Biochemist: The target is a DUF4826 family protein from Alphaproteobacteria: MDEDEQKFELWCDHQRQGVVDYLGRQRLAHGEVGEWPAWDVYPHAALWAVESLKRPGFVGWWAISGDDVPNDYVTCGPQRHPREALRDIGNRWLAAAVALLDGRQPEGFTLALPDALPQADLAPLLSLRGGMLLSMADDDDMWREEP

The starting antibody Fv, numbered sequentially along each chain, is: VH: QVQLTESGPGLVAPSQSLSITCTVSGFSLTPFYSHWVRQPPGKGLEWLVVIGFHGNKHYNSALKSRLSISKDNSKSQVFLKMNSLQTDDTAMYYCAREVIKMYWGQGTTLTVSS VL: DIELTQSPATLSVTPGDSVSLSCRASQSVSKSLHWYQQKSHESPRLLIKYRDEQESGIPSRFSGSGSGTDFTLSINSVETEDFGMYFCQQPSPRHTTFGGGTKLEIK

In silico complex, binder last:
Amino acid sequence: MDEDEQKFELWCDHQRQGVVDYLGRQRLAHGEVGEWPAWDVYPHAALWAVESLKRPGFVGWWAISGDDVPNDYVTCGPQRHPREALRDIGNRWLAAAVALLDGRQPEGFTLALPDALPQADLAPLLSLRGGMLLSMADDDDMWREEP
Amino acid sequence: QVQLTESGPGLVAPSQSLSITCTVSGFSLTPFYSHWVRQPPGKGLEWLVVIGFHGNKHYNSALKSRLSISKDNSKSQVFLKMNSLQTDDTAMYYCAREVIKMYWGQGTTLTVSS
Amino acid sequence: DIELTQSPATLSVTPGDSVSLSCRASQSVSKSLHWYQQKSHESPRLLIKYRDEQESGIPSRFSGSGSGTDFTLSINSVETEDFGMYFCQQPSPRHTTFGGGTKLEIK
């Protein structure tokens, strides 16, 4: 195994543990978190399948982690696909940025805020990172499967 | 209930090629990782190949020149091809597919004999 | 590539005995090591994941421990249904390795 593959696997182990800890702090009742990301742009971001307790083996939620994004999660949408999850998370972060700029608390806010982040910096972060997620979700080349 | 079913030719002559199909039923999600693993009679498990969500493929280096993997997500199928079969390729061939955790098929026996 | 070496190759015991099965990796792995049971003519069954996390539905007599290069599967008070093959696995999305196995058989 070469050094780059080891770095990726170690990163995945750390990120997965971070997702587990985050979902626990959110008090989400869930089954397994996927052993590996369903989608990633290492080391910037990764999406993790989170198992439903009501339907074992099925994805109930998608969680996001990575060096460049805060933790968050969304309910698994009807397409049951990580591309859909990116759009859902990106749109929620943009809506949260608007709410924060208006002086309101974002509705349904599950994002893990860094303790040291000044409140004034949160809205610009959510705008930039939410836009990044939507840009990746809209990039058809990123989602084209090899024949 | 998640079920994986391998189907293949059963008996093949040496030097010929193998094609095996793994079909998933019981859930609608595209598997994130699909593996092929084989087990010669009375021996251990040997990992062969994986195909990931984006179509990225990784092979057992000792067998890479003889293996290919592909998938059809619309039918929930993964395909294994193996060329230049020899008698020591006789084994049980399993598919193992990962959505949240790894699910194993029941396996399909390949016998390579003249 | 990582090699996984399991020992002993065969372990003969009487029901009620407690046993330990060893798996050694050629390179250090974090805690990404899984243990499987395989009975005759069956597919592998996951017992322990991530070194020490028991899979749902697995009896409490099965436990895992270790770190780095050395990992152990322990069976406290072996039952007759436990006889069969045991494999360790180092999982990877790009390369997966299995140990050669330990046969647990009745004495």

Structural biologist: All structures and binding effects here come from computation, not measurement.

Biochemist: What does VL S30D/P93V do?

Structural biologist: It is predicted to impair binding greatly. In CDR-L1, S30 only grazes target D13, while P93 in CDR-L3 rests against target F8 and W36. The variant cannot be placed reliably, so its contacts are unknown. An aspartate near D13 might be repelled, but either edit could be responsible.

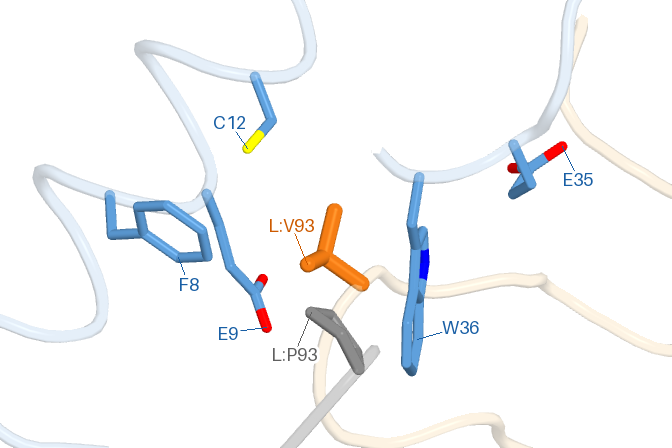
VL P93V near target F8, E9 and W36, with the old side chain gray, the new one orange and target residues blue. Only one of the repeated predictions is pictured each time, with dashes for its possible hydrogen bonds; the description keeps to bonds found in a majority of the models.

Biochemist: And VL K49Y/S92Y?

Structural biologist: By the score it is far inferior, with no dependable pose. Framework K49 forms a salt bridge with target E32, and S92 in CDR-L3 hydrogen-bonds to target E9. Tyrosine removes the charge at one site and may crowd the other.

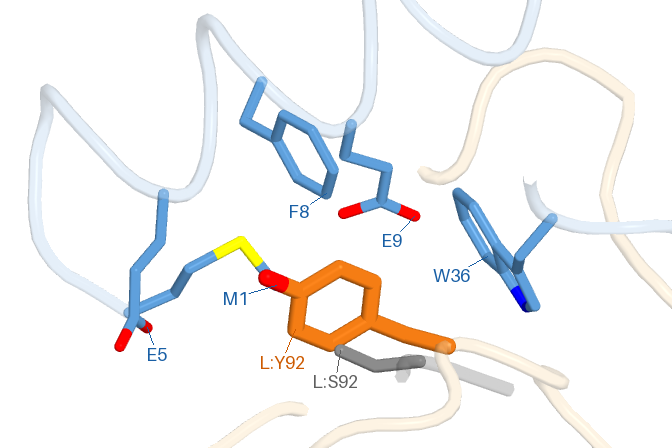
VL S92Y with target E5, F8 and E9.

Biochemist: How does VH G26T/S28N fare?

Structural biologist: It is inferior by the score. These CDR-H1 residues merely brush target F58 and R80, respectively. The variant's position is uncertain, and such faint contacts don't explain the loss.

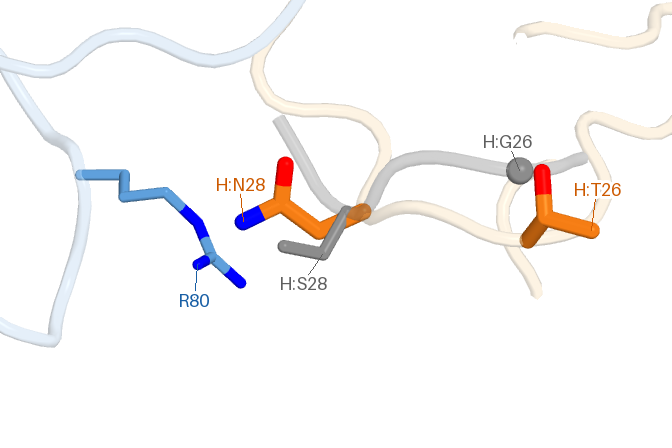
VH G26T/S28N with target R80.

Biochemist: What about VH L29D with VL P93L/R94S?

Structural biologist: That is predicted to improve binding, and it becomes the parent sequence. VL L93 keeps proline's packing on target F8 and W36 and adds a backbone hydrogen bond to target E9, plausibly because leucine has the amide hydrogen proline lacks. VL S94 trades arginine's packing on target E5 and F8 for a hydrogen bond to E5. In CDR-H1, D29 gives up leucine's packing on target V59 and R80, only skimming R80. No single edit can be credited.

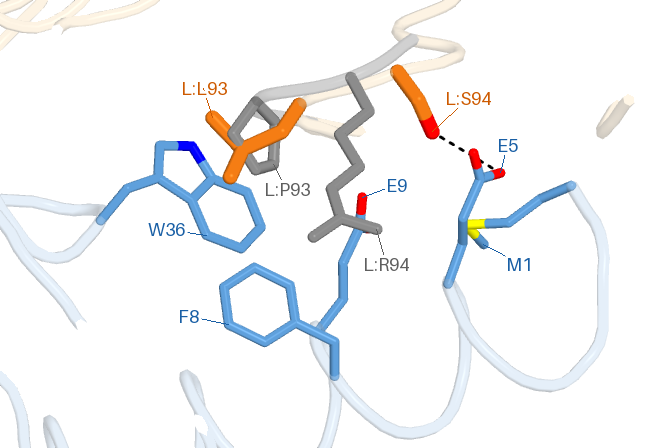
VL P93L/R94S with target E5, F8, E9 and W36.

Biochemist: Next comes VH D29T with VL K49T.

Structural biologist: Binding is predicted to be severely impaired, and no reliable pose emerges. VH D29 has little contact to lose, whereas VL K49 both packs against and pairs with target E32. A short, neutral threonine cannot replace that salt bridge, which may matter more.

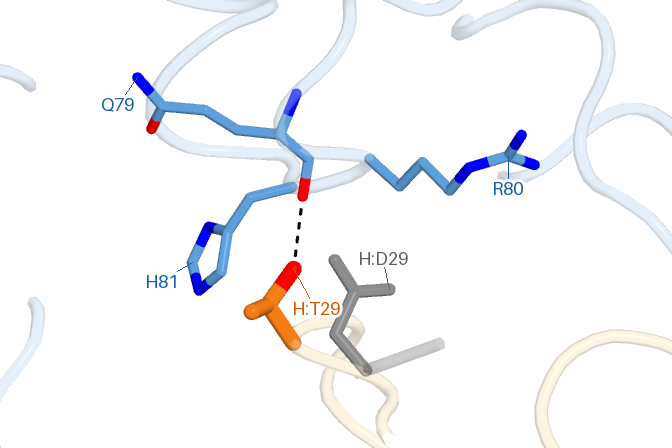
VH D29T with target Q79, R80 and H81.

Biochemist: What happens with VH F27R/F53Y and VL P91L?

Structural biologist: The result is far inferior by the score, and its placement is unresolved. Three packing contacts are altered together: VH F27 against target F58, VH F53 in CDR-H2 against target H81, P82 and W143, and VL P91 against target E35. Added charge, a hydroxyl or extra bulk could each disturb the fit.

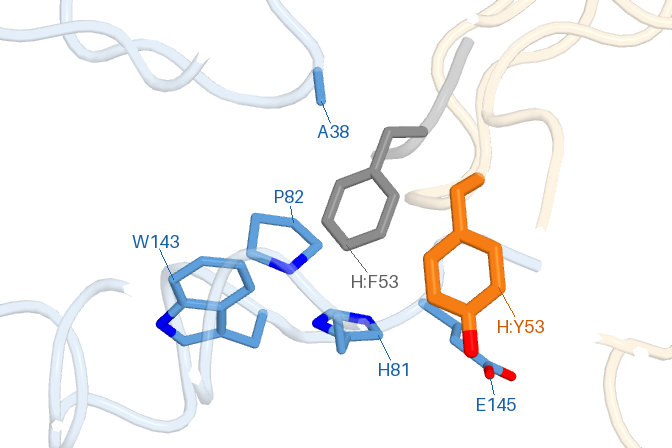
VH F53Y with target H81, P82 and W143.

Biochemist: And VH G26W/F53M/Y103F with VL S92P?

Structural biologist: This is predicted to impair binding sharply, leaving no trustworthy pose. VH G26 has no lasting contact, and VH Y103 just grazes target G57. The likelier costs are losing the VH F53 ring beside target H81, P82 and W143, and the VL S92 hydrogen bond to target E9.

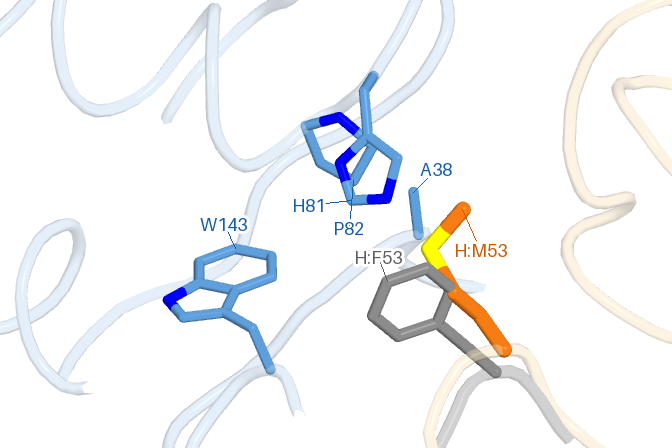
VH F53M with target H81, P82 and W143.

Biochemist: What of VH T30R/H54K with VL L93V/S94N?

Structural biologist: By the score it is much inferior, with uncertain geometry. In the parent sequence, VH T30 and H54 hydrogen-bond to the backbone of target R80 and M142, respectively, and long cationic replacements may fit poorly there. The VL edits alter the residues holding target E5, F8, E9 and W36. Valine at VL 93 has now appeared in two large losses, though never alone.

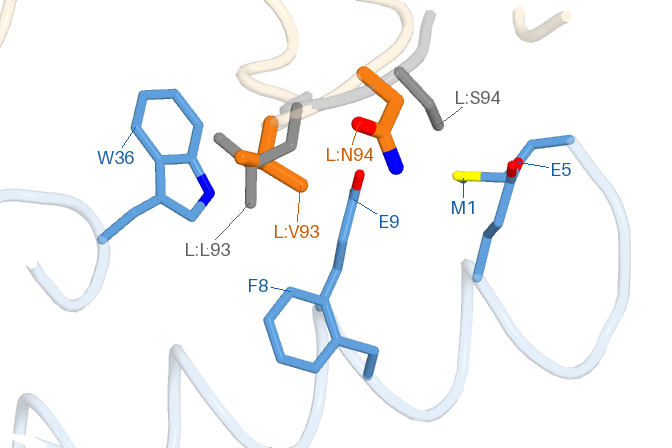
VL L93V/S94N with target E5, F8, E9 and W36.

Biochemist: Take VH F27Y/E98L with VL Y50F/L93D.

Structural biologist: It is predicted to impair binding heavily, again without a credible pose. VH E98 in CDR-H3 sits near the like charge of target E35, but also hydrogen-bonds to target W36, which leucine's side chain cannot do. VL D93 would put a charge where leucine meets target F8 and W36. The aromatic swaps alter rings lying against target F58, for VH F27, and target R16 and E35, for VL Y50.

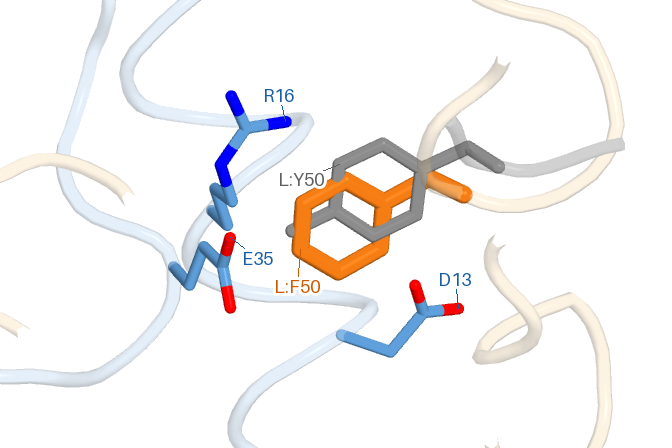
VL Y50F with target D13, R16 and E35.

Biochemist: How about VH N56R/V99N?

Structural biologist: This pair is superior by the score and is carried forward. In CDR-H2, N56 has no stable contact, but arginine reaches target D40 for a salt bridge and packs on target F8. That looks like the main gain, since position 99 touches the target only lightly before and after, though the edits aren't separated. Elsewhere, VH F32 loses its packing on target A38 and W62.

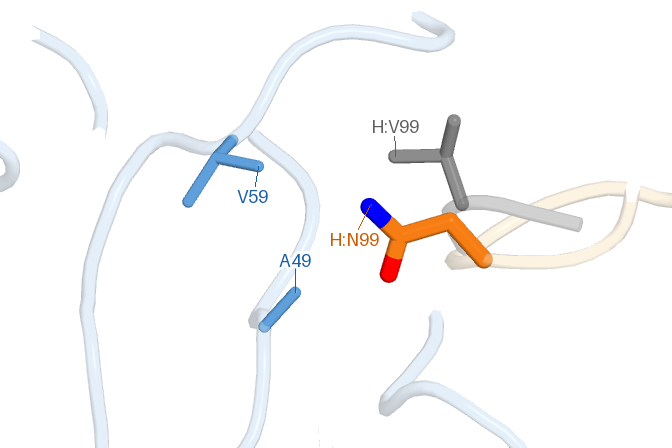
VH V99N with target A49 and V59.

Biochemist: Now VH I100Y with VL K31A/K49N/E55L?

Structural biologist: The combination is far inferior by the score. In CDR-H3, tyrosine keeps isoleucine's contacts with target E32 and E51, but exchanges target A49 and V59 for V33, G34 and G57, perhaps being too large for the same seat. All three new VL residues lack stable contacts. The K31 hydrogen bond to target Q17 and the K49 salt bridge to target E32 vanish, and removing E55's like charge near E32 doesn't rescue the design.

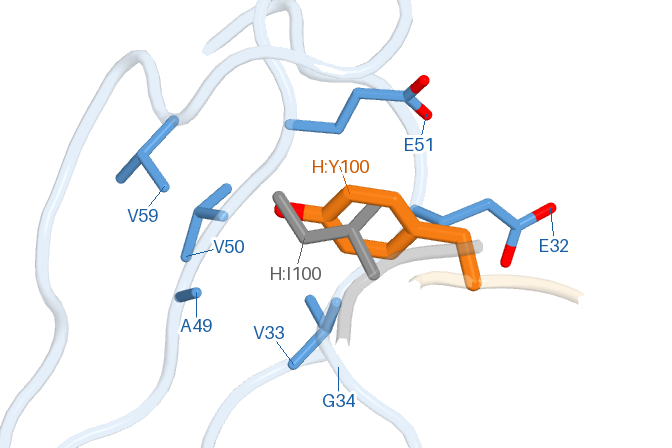
VH I100Y with target E32, V33, G34, A49, E51 and V59.

Biochemist: What does VH I100K with VL P91N give?

Structural biologist: It is predicted to impair binding greatly, with no reliable placement. Lysine might seem suited to target E32 and E51, but VH I100 also covers nonpolar target A49 and V59, where a charge could be costly. VL P91N also changes a residue lying against target E35, so the cause is open.

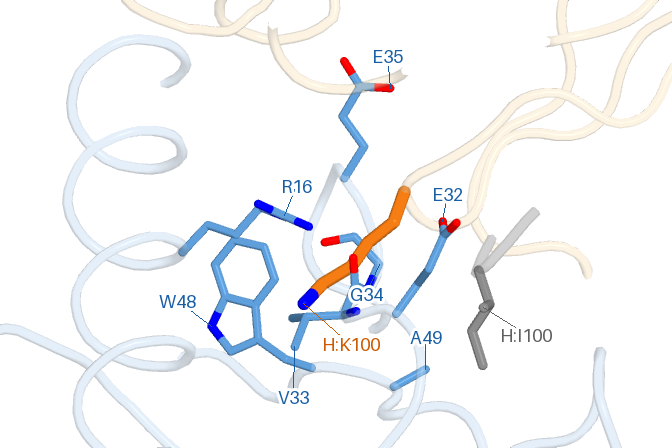
VH I100K laid onto the earlier design's pose, with target E32, E35 and A49.

Biochemist: And VH P31N/H58F?

Structural biologist: These edits are predicted to improve binding and join the parent sequence. Position 31 in CDR-H1 moves from target H81 and P82 to target A49 and W62. In CDR-H2, F58 loses histidine's hydrogen bond to target E5 but packs on both E5 and target F8, suggesting that a nonpolar ring suits this helix face. The gain comes despite VH I100 slipping off target E32 and V59.

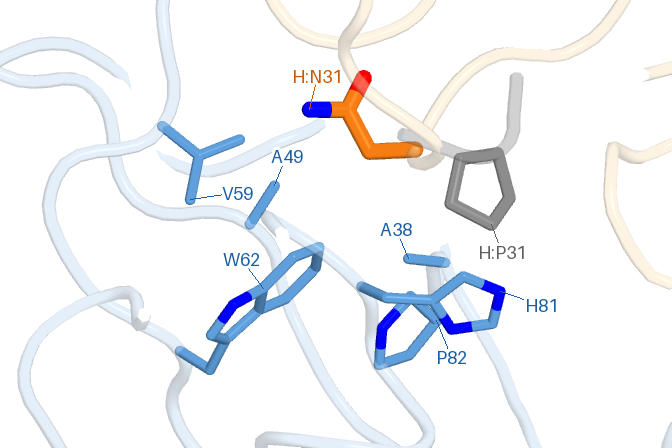
VH P31N with target A49, W62, H81 and P82.

Biochemist: What about VH R56A with VL K49H/S94R?

Structural biologist: That is far inferior by the score. VH A56 loses arginine's contacts with target D40 and F8, and VL H49 only brushes target E32 and E35, where lysine makes salt bridges. VL R94 gains a salt bridge to target E5, yet drops serine's side-chain hydrogen bond to target E9. The new ion pair apparently cannot repay those losses.

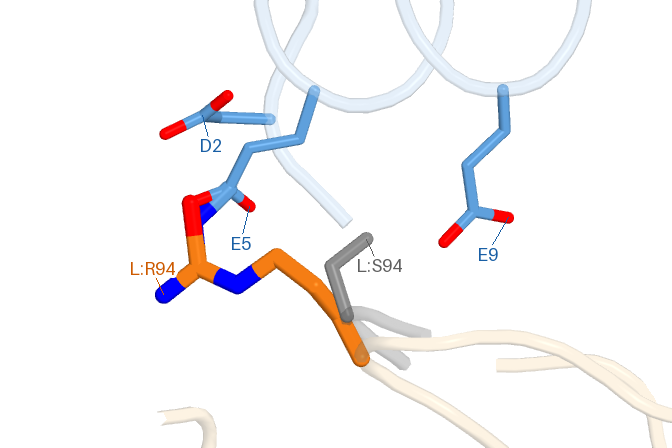
VL S94R with target D2, E5 and E9.

Biochemist: And VH T30Y/F58R with VL S94K?

Structural biologist: Binding is predicted to be greatly impaired. VH Y30 stays against target H81 but loses threonine's hydrogen bond to the target R80 backbone. VH R58 scarcely reaches target F8, where phenylalanine covers both E5 and F8. VL K94 lies against target M1, E5 and E9 without serine's hydrogen bonds to E9. Positive charge near an acidic helix doesn't seem sufficient.

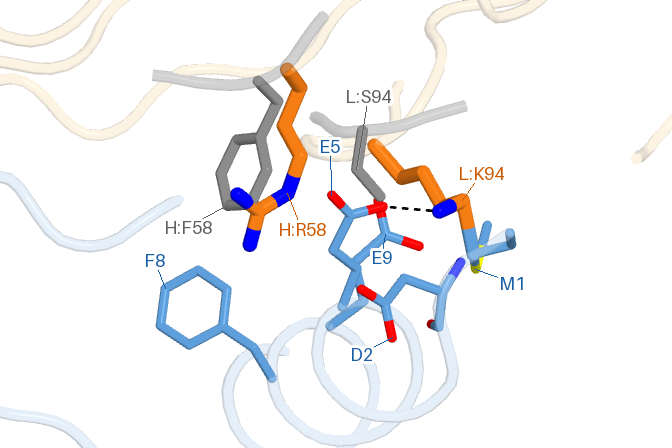
VL S94K and VH F58R with target M1, E5, F8 and E9.

Biochemist: How does VH T30G/H54T/I100L with VL S32K do?

Structural biologist: It is superior by the score and becomes the parent sequence. Isoleucine at VH 100 meets only target A49 and E51, while leucine adds target E32, G57, F58 and V59. In CDR-L1, K32 forms a salt bridge with target D13, where serine has no stable contact. VH G30 hydrogen-bonds to the target R80 backbone through its own backbone, and VH T54 keeps histidine's packing on target W39. The wider packing and new salt bridge are plausible contributors.

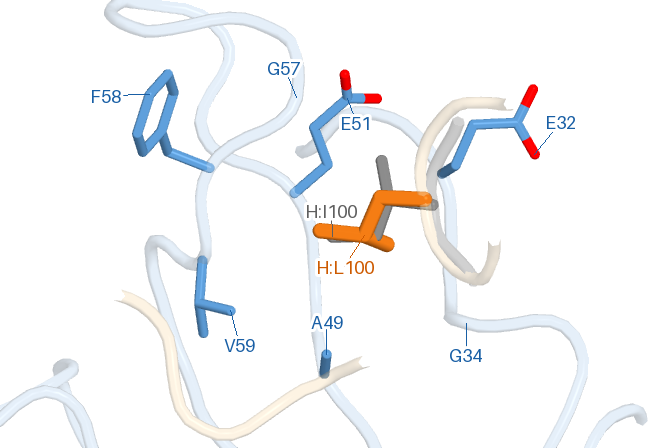
VH I100L with target E32, A49, E51, G57, F58 and V59.

Biochemist: And VH S28D/L100I?

Structural biologist: By the score it is about level, so the parent sequence stays. D28 gains a backbone hydrogen bond to target R80, which serine only grazes, while I100 loses target F58 and V59. The effects may cancel or both be small, so leucine's advantage over isoleucine is unproven.

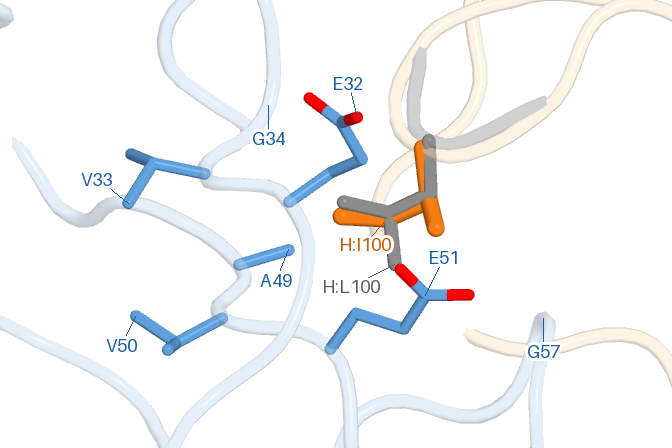
VH L100I with target E32, A49, E51 and G57.

Biochemist: Which design is best overall?

Structural biologist: The one carrying VH L29D/T30G/P31N/H54T/N56R/H58F/V99N/I100L and VL S32K/P93L/R94S. It is far superior to the start by the score, with a confidently modelled interface: VH: QVQLTESGPGLVAPSQSLSITCTVSGFSDGNFYSHWVRQPPGKGLEWLVVIGFTGRKFYNSALKSRLSISKDNSKSQVFLKMNSLQTDDTAMYYCARENLKMYWGQGTTLTVSS VL: DIELTQSPATLSVTPGDSVSLSCRASQSVSKKLHWYQQKSHESPRLLIKYRDEQESGIPSRFSGSGSGTDFTLSINSVETEDFGMYFCQQPSLSHTTFGGGTKLEIK

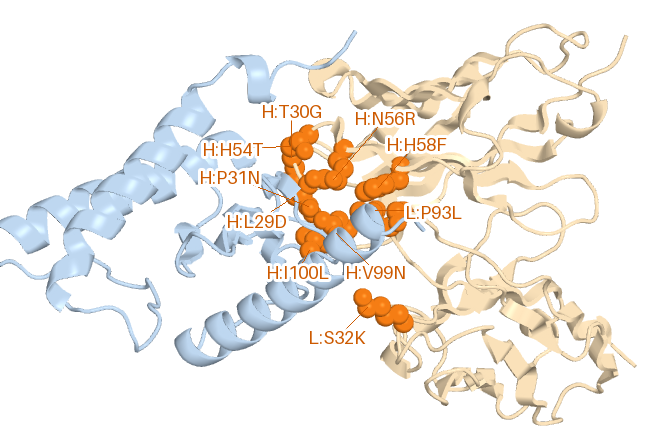
The final complex, with the target pale blue, the binder pale orange and side chains that differ from the start as orange spheres.

Biochemist: So what does this target want from a binder?

Structural biologist: The predictions favor well-placed positive charges facing its acidic residues: VL K49 at target E32, VL K32 at D13, VH R56 at D40, and VH K57 and K71 at E146 and E145. Target R80 pairs with an acid, VH D29, in the final model.

They also favor hydrophobic packing: an aliphatic VH 100 over target A49 and E51, phenylalanines at VH 53 against target H81 and P82 and at VH 58 against target F8, and VH Y33 and VL L93 against target W36. Small polar residues supply hydrogen bonds, with VL S92 and S94 reaching target E9, and VH N99 the backbone of target E35 and W36.

The predictions disfavor replacing VL K49 or VH F53, bulky residues at VH 30, tyrosine or lysine at VH 100, and trading VL S94 for a long cation. Each of those edits comes with others, so these are patterns rather than isolated effects.